Interface edits in a nanobody designed against a Bifidobacterium RelE/StbE toxin

Target, a type II toxin-antitoxin mRNA interferase of the RelE/StbE family: MGRMNLEVRASDEYLLDYRRLVRKHRDTAREIRRIVEEELSETGHVGDDLHPHVLGNSGGVYNGCMEFHAPGNDDVLVLYSPARPHRMVRLRRICTHAELSSGVFEREWPDD

Starting binder, a nanobody (VHH): EVQLVESGGGLVQAGGSLRLSCVASGITSSLHMLAWYRQPPGNERDWVATIQGSSTVYADSVKGRFTVSRDNAKNTLYLQMNSLEPEDTATYYCWDVYDLIWGQGTLVTVSS

The two are predicted to dock like this:
């Protein structure tokens, strides 16, 4: 596996999600930043210890996306699409399990 | 240490254009997430736009009129403001989304 920096594209939703997360969970947001910059951007993959997997039936419009849980916070989900044909990773969302299940995404990070 | 310094504010007539700059020292990654906010006189700070790499998202009130860009070689974030309206009168701030650091602001006054 050659190490090449891939293009990273973030959806509008991801950018807004990161903003709402960092205001409430700064350390978790910092870990997501590290993973995006040091793992996804460099290889298109995340470490096996994050247990990345494809959303099957529970992701609604995000079925088919890859998902991992942010380190240190099991209710922070990061959704992305691997850049199969063009070596580009698309960052789709950062959300909670409840949001993903309901399909309703709050403007502020949900209080639970 | 990240430091953010805005410039380019001033008095401009309605319908005019202005380009703001934010020099962001201490940032080394092209994926560093940065934003523009504005604070109209006597009001709270309102989000204007966010950028990460080539990915941008804008508040509805400025879409089509404002454009964010960045020059990574100069560590500078730009806000090109076209078709300015008196309602755009505000102090404009750049914000380091990753580190939660604000600039000092630059005043834009749009006269009718």

The site spanned a target strand (E7 to A10) and neighbouring helices, where a largely nonpolar patch (L15, L16, Y18, V22) lay beside several arginines (R19, R26, R30, R33) and E37. Initially, the binder's CDR1 reached target V8, L15, Y18 and E37, while CDR2 covered A10, D12, L15 and L16. CDR3 faced target Y18, V22 and the arginines, and binder framework residue W47 rested on target L16 and R19. Residues are numbered sequentially along each chain, not by an antibody scheme. All structures and binding outcomes here were predicted by computer, not measured.

1. S29→N + S30→P + L100→G. In the starting binder, S29 hydrogen-bonded to target E37, S30 had no stable partner, and L100 lay against target V22 and R26. Predicted binding was weaker, so the starting design remained the current lead. The variant could not be placed reliably on the target. Proline restricts the backbone and may have distorted CDR1, although its effect was not separated from the others.

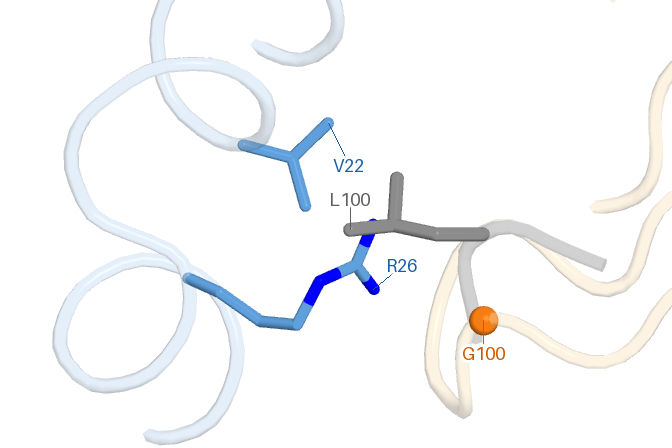
Binder edit L100→G near target V22 and R26, with the old side chain gray, the new one orange and target residues blue. Throughout, dashed lines are the polar contacts of just the one model drawn; the text goes by what most predictions agree on, which may be fewer bonds.

2. L31→R + S55→H + V57→N. Binder L31 had touched target V8 and E37, S55 had hydrogen-bonded to the backbone of target A10, and V57 had covered target D12, L15 and L16. This variant was expected to be a much weaker binder. No dependable pose emerged. Plausibly, polar asparagine suited the two leucines poorly, and histidine was too large for serine's place beside the strand.

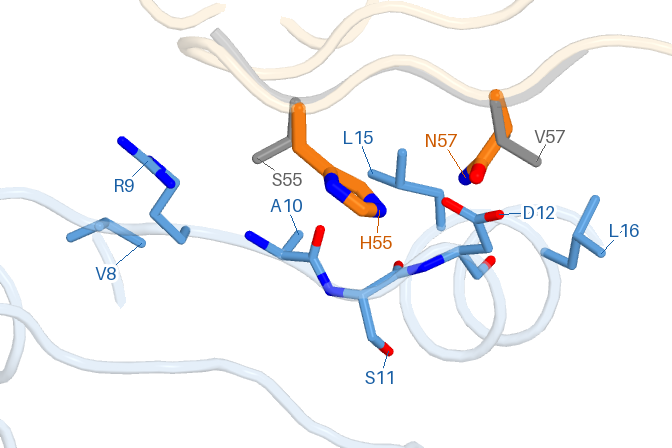
V57→N and S55→H, overlaid on the earlier pose, near target A10, D12, L15 and L16.

3. M33→Y + S55→G + Y98→N. Binder M33 had contacted target L15 and Y18, S55 had bonded to target A10, and Y98 had leaned on target Y18 and R33. The combination was predicted to be very harmful. Its geometry was uncertain, but glycine lacks serine's hydroxyl, and a rigid tyrosine may not have fitted where flexible methionine did.

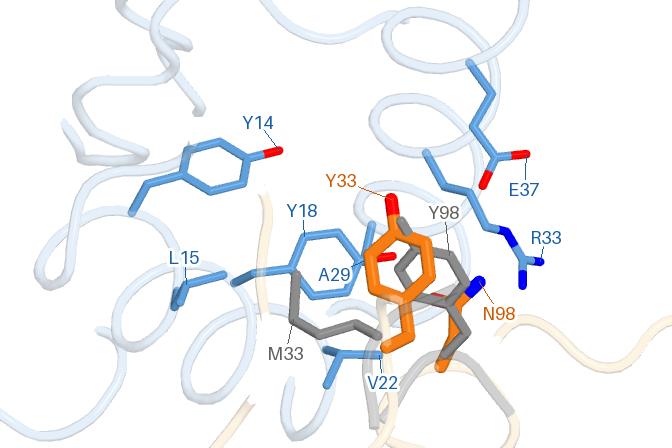
Y98→N and M33→Y, overlaid on the earlier pose, near target L15, Y18 and R33.

4. S29→N + Q52→M + L100→G. Binder S29 had bonded to target E37, Q52 had only grazed target A10, Y14, L15 and L91, and L100 had met target V22 and R26. Predicted binding was much stronger, and this variant became the current lead. M52 settled against target L15, N29 rested on target E37, and G100 hardly reached target R26. The backbone hydrogen bond to that arginine passed from binder D99 to Y98, while binder L31 lost contact with target E37. Methionine probably suited its nonpolar surroundings better than glutamine. It could not take sole credit, because variant 1, which shared the other two edits, also carried P30.

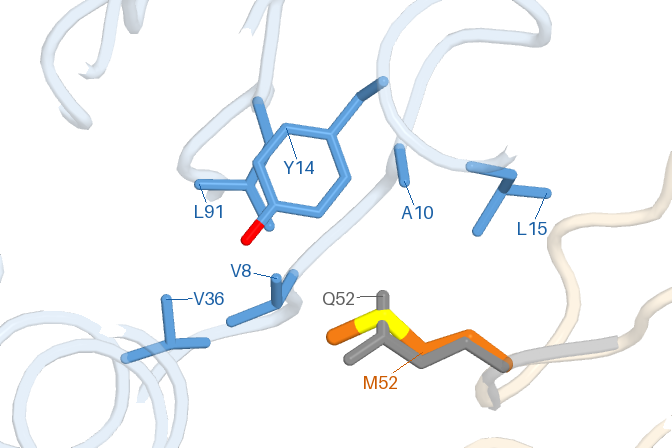
Q52→M among target V8, A10, Y14, L15, V36 and L91.

5. M33→R + T50→S + T56→I. In the current lead, M33 sat against target L15 and Y18, T50 brushed target L15, and T56 brushed target D12 and L15. The result was expected to be a far weaker binder. No reliable complex was obtained. The threonines had been marginal contacts, so the likeliest cost was placing a charged arginine on the nonpolar patch.

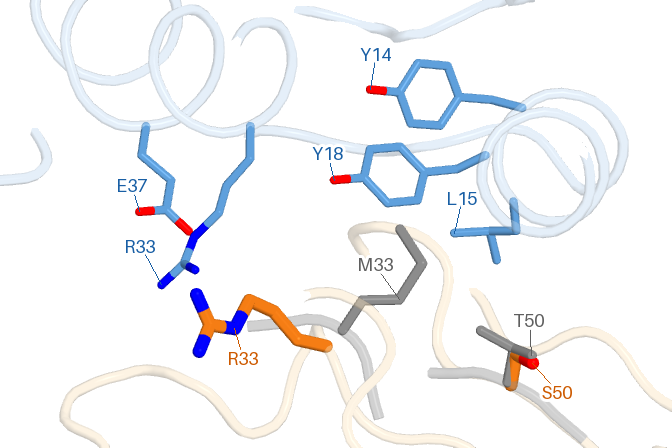
M33→R and T50→S, overlaid on the earlier pose, near target Y14, L15 and Y18.

6. T28→S + N29→E + Y98→W. Binder T28 had no lasting contact, N29 touched target E37, and Y98 lay on target Y18 and R33 with its backbone bonded to R26. Predicted binding was much weaker. The new contacts were unresolved, but glutamate may have been repelled by target E37, and tryptophan may have crowded the helices.

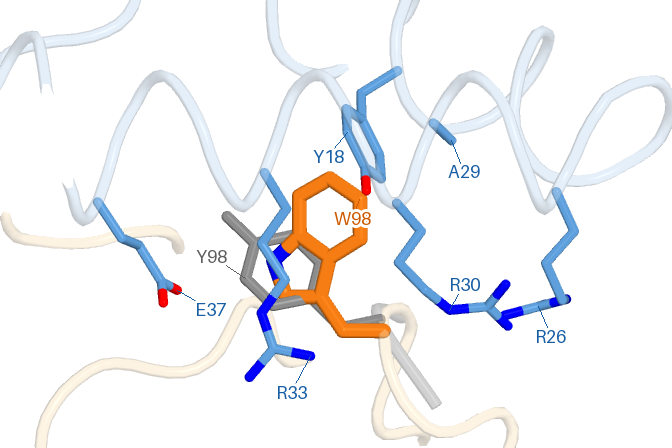
Y98→W, overlaid on the earlier pose, near target Y18, R26, R30 and R33.

7. M52→F + S54→Q + Y98→A. Binder M52 had touched target L15, S54 had hydrogen-bonded to target R9, and Y98 had engaged target Y18, R26 and R33. Together the edits were predicted to be harmless, but brought no gain and were not carried forward. F52 spread across target V8, A10, L15, V36 and L91, while Q54 and A98 kept their predecessors' contacts. Binder H32 gained a hydrogen bond to target R33, the V97 backbone gained one to target R26, and D99 formed a salt bridge with target R30. The tyrosine ring thus appeared dispensable in this setting. The contacts did not explain why a more extensive interface brought no advantage.

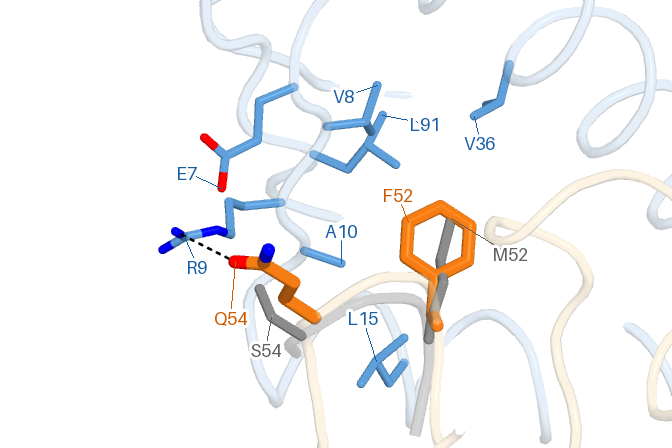
M52→F and S54→Q with target V8, R9, A10, L15, V36 and L91.

8. T28→R + S55→H + V97→T. Binder T28 lacked a steady partner, S55 bonded to the backbone of target A10, and V97 rested on target Y18. This set was predicted to be very harmful. No trustworthy pose was found. As in variant 2, histidine may have crowded the strand, and threonine would have put a hydroxyl where valine offered a methyl group.

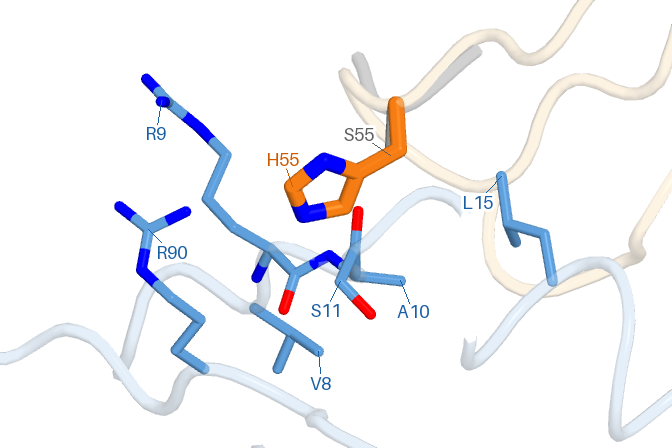
S55→H, overlaid on the earlier pose, near target R9, A10 and S11.

9. N29→E + L31→M + Y98→I. Binder N29 had contacted target E37, L31 had touched target V8, and Y98 had engaged target Y18, R26 and R33. A much weaker binder was expected. Its placement was uncertain. Charge repulsion at target E37 was again a candidate, and isoleucine, which branches close to the backbone, may have disturbed the shape of CDR3.

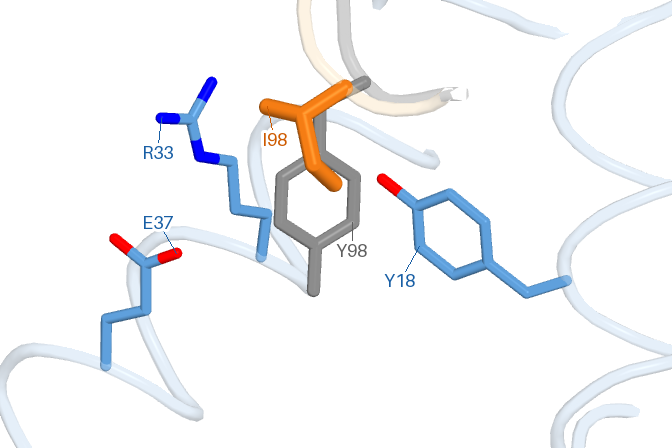
Y98→I, overlaid on the earlier pose, near target Y18, R33 and E37.

10. N29→Q + V57→I + D99→E. Binder N29 had met target E37, V57 had covered target D12, L15 and L16, and D99 had formed a salt bridge with target R33. Predicted binding was far weaker. The complex was too uncertain for contacts to be assigned. Each edit preserved the chemistry and added just one carbon, suggesting that at least one of these positions was sensitive to size.

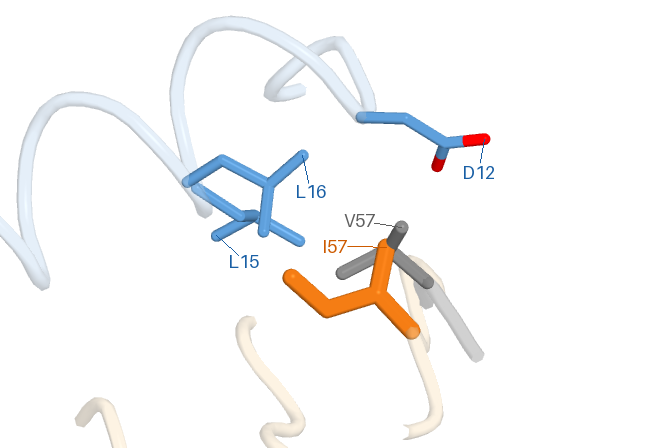
V57→I beside target D12, L15 and L16.

11. S30→H + L31→Y + Y98→P. Binder S30 had no stable contact, L31 touched target V8, and Y98 lay on target Y18 and R33 with its backbone bonded to R26. This variant was expected to be a stronger binder and became the current lead. Y31 reached target E7, V8 and S41 and hydrogen-bonded to the V8 backbone. P98 kept the backbone bond and nestled against target V22, R30 and R33, whereas H30 found no steady partner. Binder D99 lost its salt bridge with target R33 and paired with R30. Tyrosine may have secured the strand while proline stiffened CDR3, but their contributions were not separated.

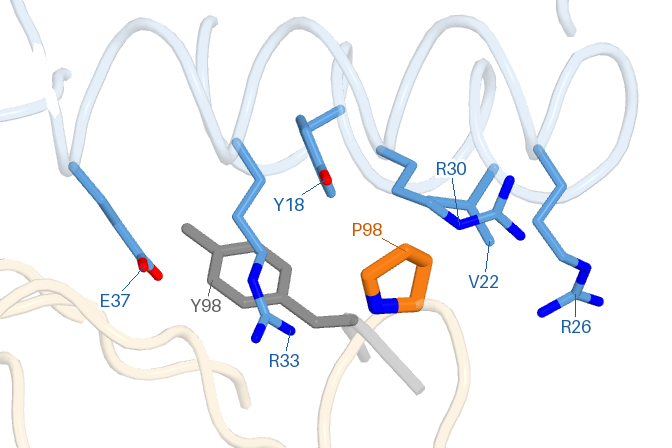
Y98→P with target Y18, V22, R26, R30 and R33.

12. N29→K + S55→G + V57→K. In the current lead, N29 and S55 hydrogen-bonded to the backbones of target E37 and A10, respectively, and V57 covered target D12, L15 and L16. The edits were predicted to be very harmful. No credible pose resulted. Although both lysines were introduced near acidic target residues, any attraction was probably outweighed by losing the serine hydroxyl or valine's compact nonpolar contact.

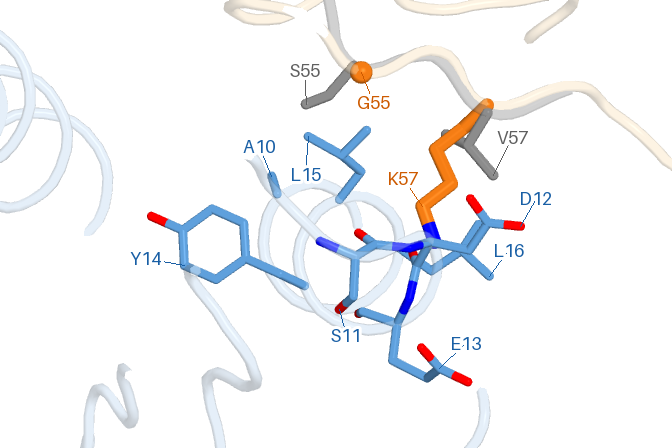
V57→K and S55→G, overlaid on the earlier pose, near target A10, D12, L15 and L16.

13. V57→N + V97→P + D99→S. Binder V57 had rested on target D12, L15 and L16, V97 had touched target Y18 and bonded through its backbone to R33, and D99 had paired with target R30. Predicted binding was much weaker. The pose was unresolved. Possible causes were a polar amide against the leucines, the lost negative charge, and strain from consecutive prolines in CDR3.

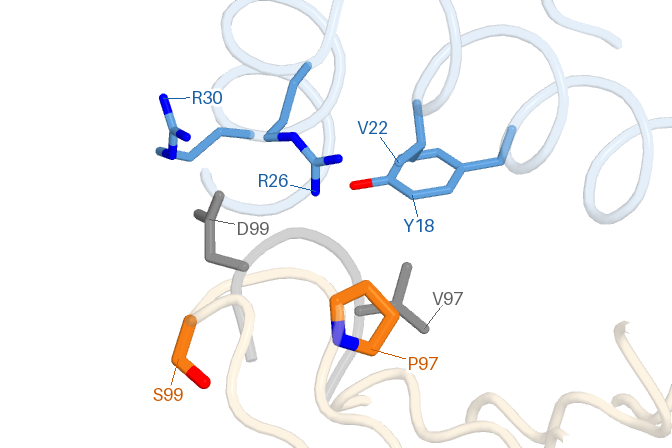
V97→P and D99→S, overlaid on the earlier pose, near target Y18, V22, R26 and R30.

14. M33→Q + S55→R + P98→S. Binder M33 had touched target Y18, S55 had bonded to target A10, and P98 had engaged target V22, R26, R30 and R33. The variant was expected to be a far weaker binder. It could not be positioned with confidence. Two nonpolar contact residues became polar and a small residue beside the strand became long and charged, any of which could have unsettled the interface.

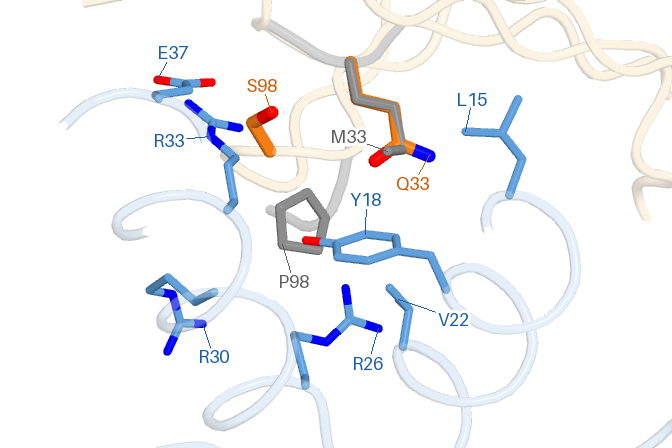
P98→S and M33→Q, overlaid on the earlier pose, near target Y18, V22, R30 and R33.

15. M33→F + V97→A + P98→Y. Binder M33 and V97 had both contacted target Y18, and P98 had lain against target V22, R30 and R33. Much weaker binding was predicted. No reliable structure emerged. Tyrosine had been accommodated at binder position 98 in earlier leads, so suspicion fell more on the packing around target Y18, where one partner became bulkier and the other smaller.

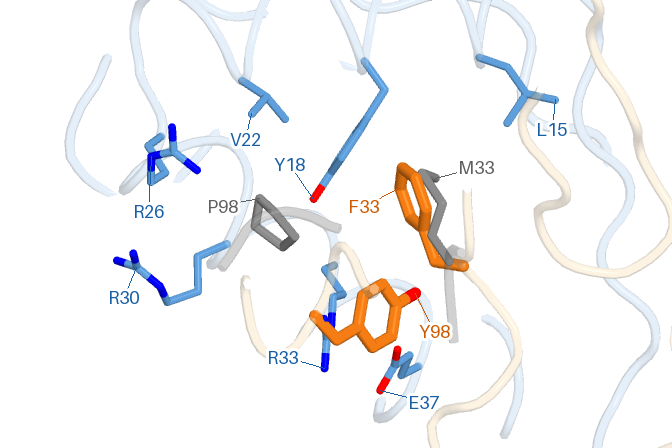
P98→Y and M33→F, overlaid on the earlier pose, near target L15, Y18, V22 and R33.

16. N29→L + S55→Q + P98→F. Binder N29 and S55 had bonded to the target backbone at E37 and A10, and P98 had engaged target V22, R26, R30 and R33. This combination was predicted to be very harmful. Its contacts could not be established. Leucine has no side-chain hydrogen-bonding group, glutamine may have been too long to replace serine, and phenylalanine would have removed proline's restraint on the loop.

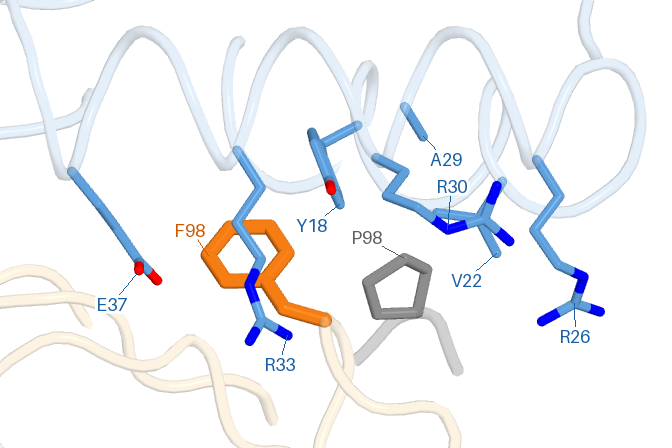
P98→F, overlaid on the earlier pose, near target V22, R26, R30 and R33.

17. H32→R + W95→R + D99→W. Binder H32 had hydrogen-bonded to target R33, W95 had skimmed target R26, and D99 had formed a salt bridge with target R30. Predicted binding was far weaker. The arrangement was uncertain, but adding two positive charges and removing a negative one opposite the target's arginines probably caused repulsion.

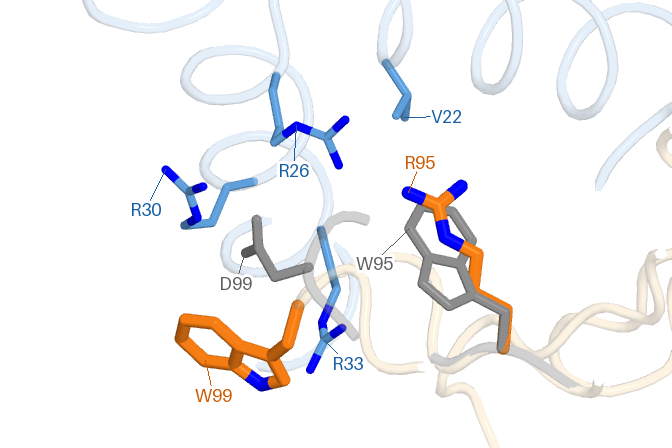
D99→W and W95→R, overlaid on the earlier pose, near target V22, R26, R30 and R33.

18. N29→H + V97→Y + D99→A. Binder N29 had bonded to the backbone of target E37, V97 had touched target Y18 with its backbone bonded to R33, and D99 had paired with target R30. This variant was expected to be a weaker binder. H29 preserved asparagine's contacts. Y97 spread over target Y18, R19 and V22 but lacked the backbone bond, and A99 only grazed target R26 and R30. The wider packing apparently failed to repay the lost polar interactions.

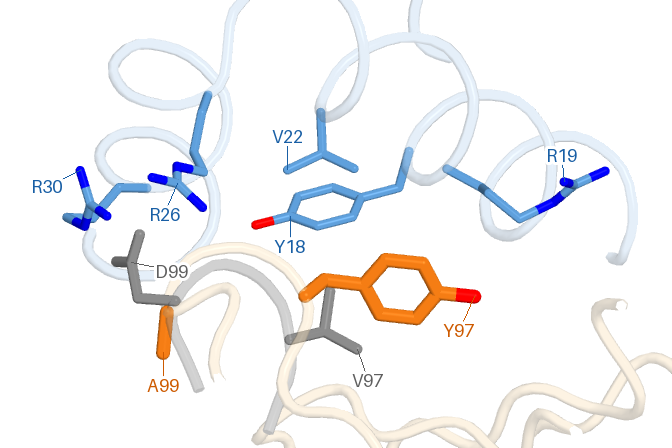
V97→Y and D99→A with target Y18, R19, V22, R26 and R30.

19. S54→E + S55→A + D96→T. Binder S54 had hydrogen-bonded to target R9, S55 had bonded to the backbone of target A10, and D96 had formed a salt bridge with target R33. The edits were predicted to be very harmful. The binder adopted a different pose, in which none of the new residues held a steady target contact. This suggested that the serine hydroxyls, the aspartate or both had helped set its orientation.

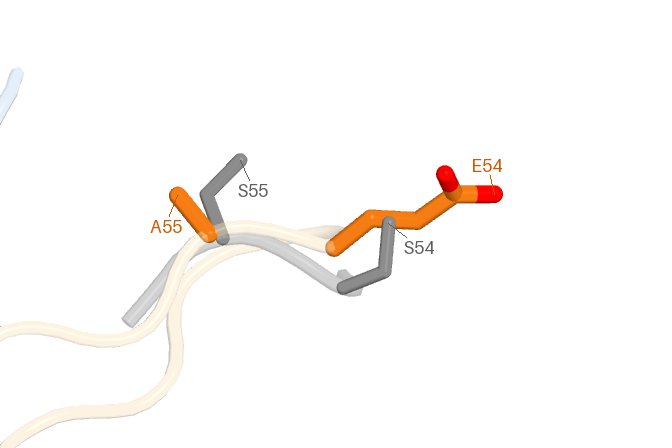
S55→A and S54→E, with the earlier binder overlaid on the variant's pose.

The best design overall was variant 11, which carried S29→N + S30→H + L31→Y + Q52→M + Y98→P + L100→G. Its interface was modelled with confidence, and it was expected to be a much stronger binder than the starting design.

Final sequence: EVQLVESGGGLVQAGGSLRLSCVASGITNHYHMLAWYRQPPGNERDWVATIMGSSTVYADSVKGRFTVSRDNAKNTLYLQMNSLEPEDTATYYCWDVPDGIWGQGTLVTVSS

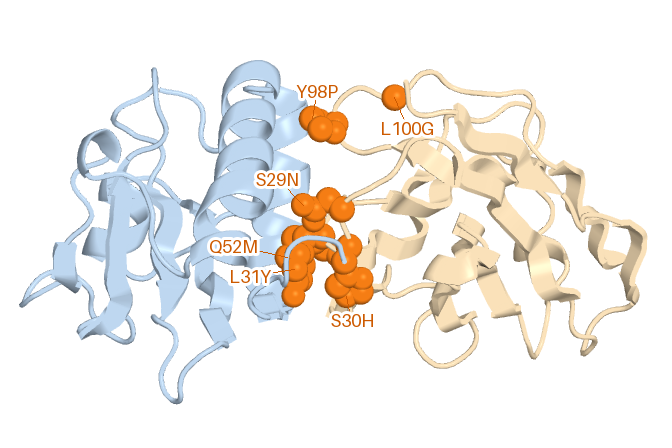
The whole final complex, with the target pale blue, the binder pale orange and side chains that differ from the start as orange spheres.

Because edits always came in groups, the preferences of single positions remained inferences. Along the target strand, the predictions favored hydrogen-bonding side chains: binder Y31 against target V8, a neutral polar residue at 54 for target R9, and a small serine at 55 for the backbone of target A10. Over the target's nonpolar surface, they favored binder M33, V57 and V97, with methionine or possibly phenylalanine at 52. Binder W47 also lay there but was never edited.

Opposite the target's arginines, the predictions favored acidic binder residues at 96 and 99, a hydrogen bond from H32, and a compact proline at 98, with the CDR3 backbone bonded to target R26 and R33. Beside target E37, they favored a neutral asparagine at binder position 29. They disfavored combinations that put positive charge near the arginines, an acid at binder position 29, or polar groups on the nonpolar patch. Every variant that altered binder M33, S55 or V57 had much weaker predicted binding, making these the first residues to preserve.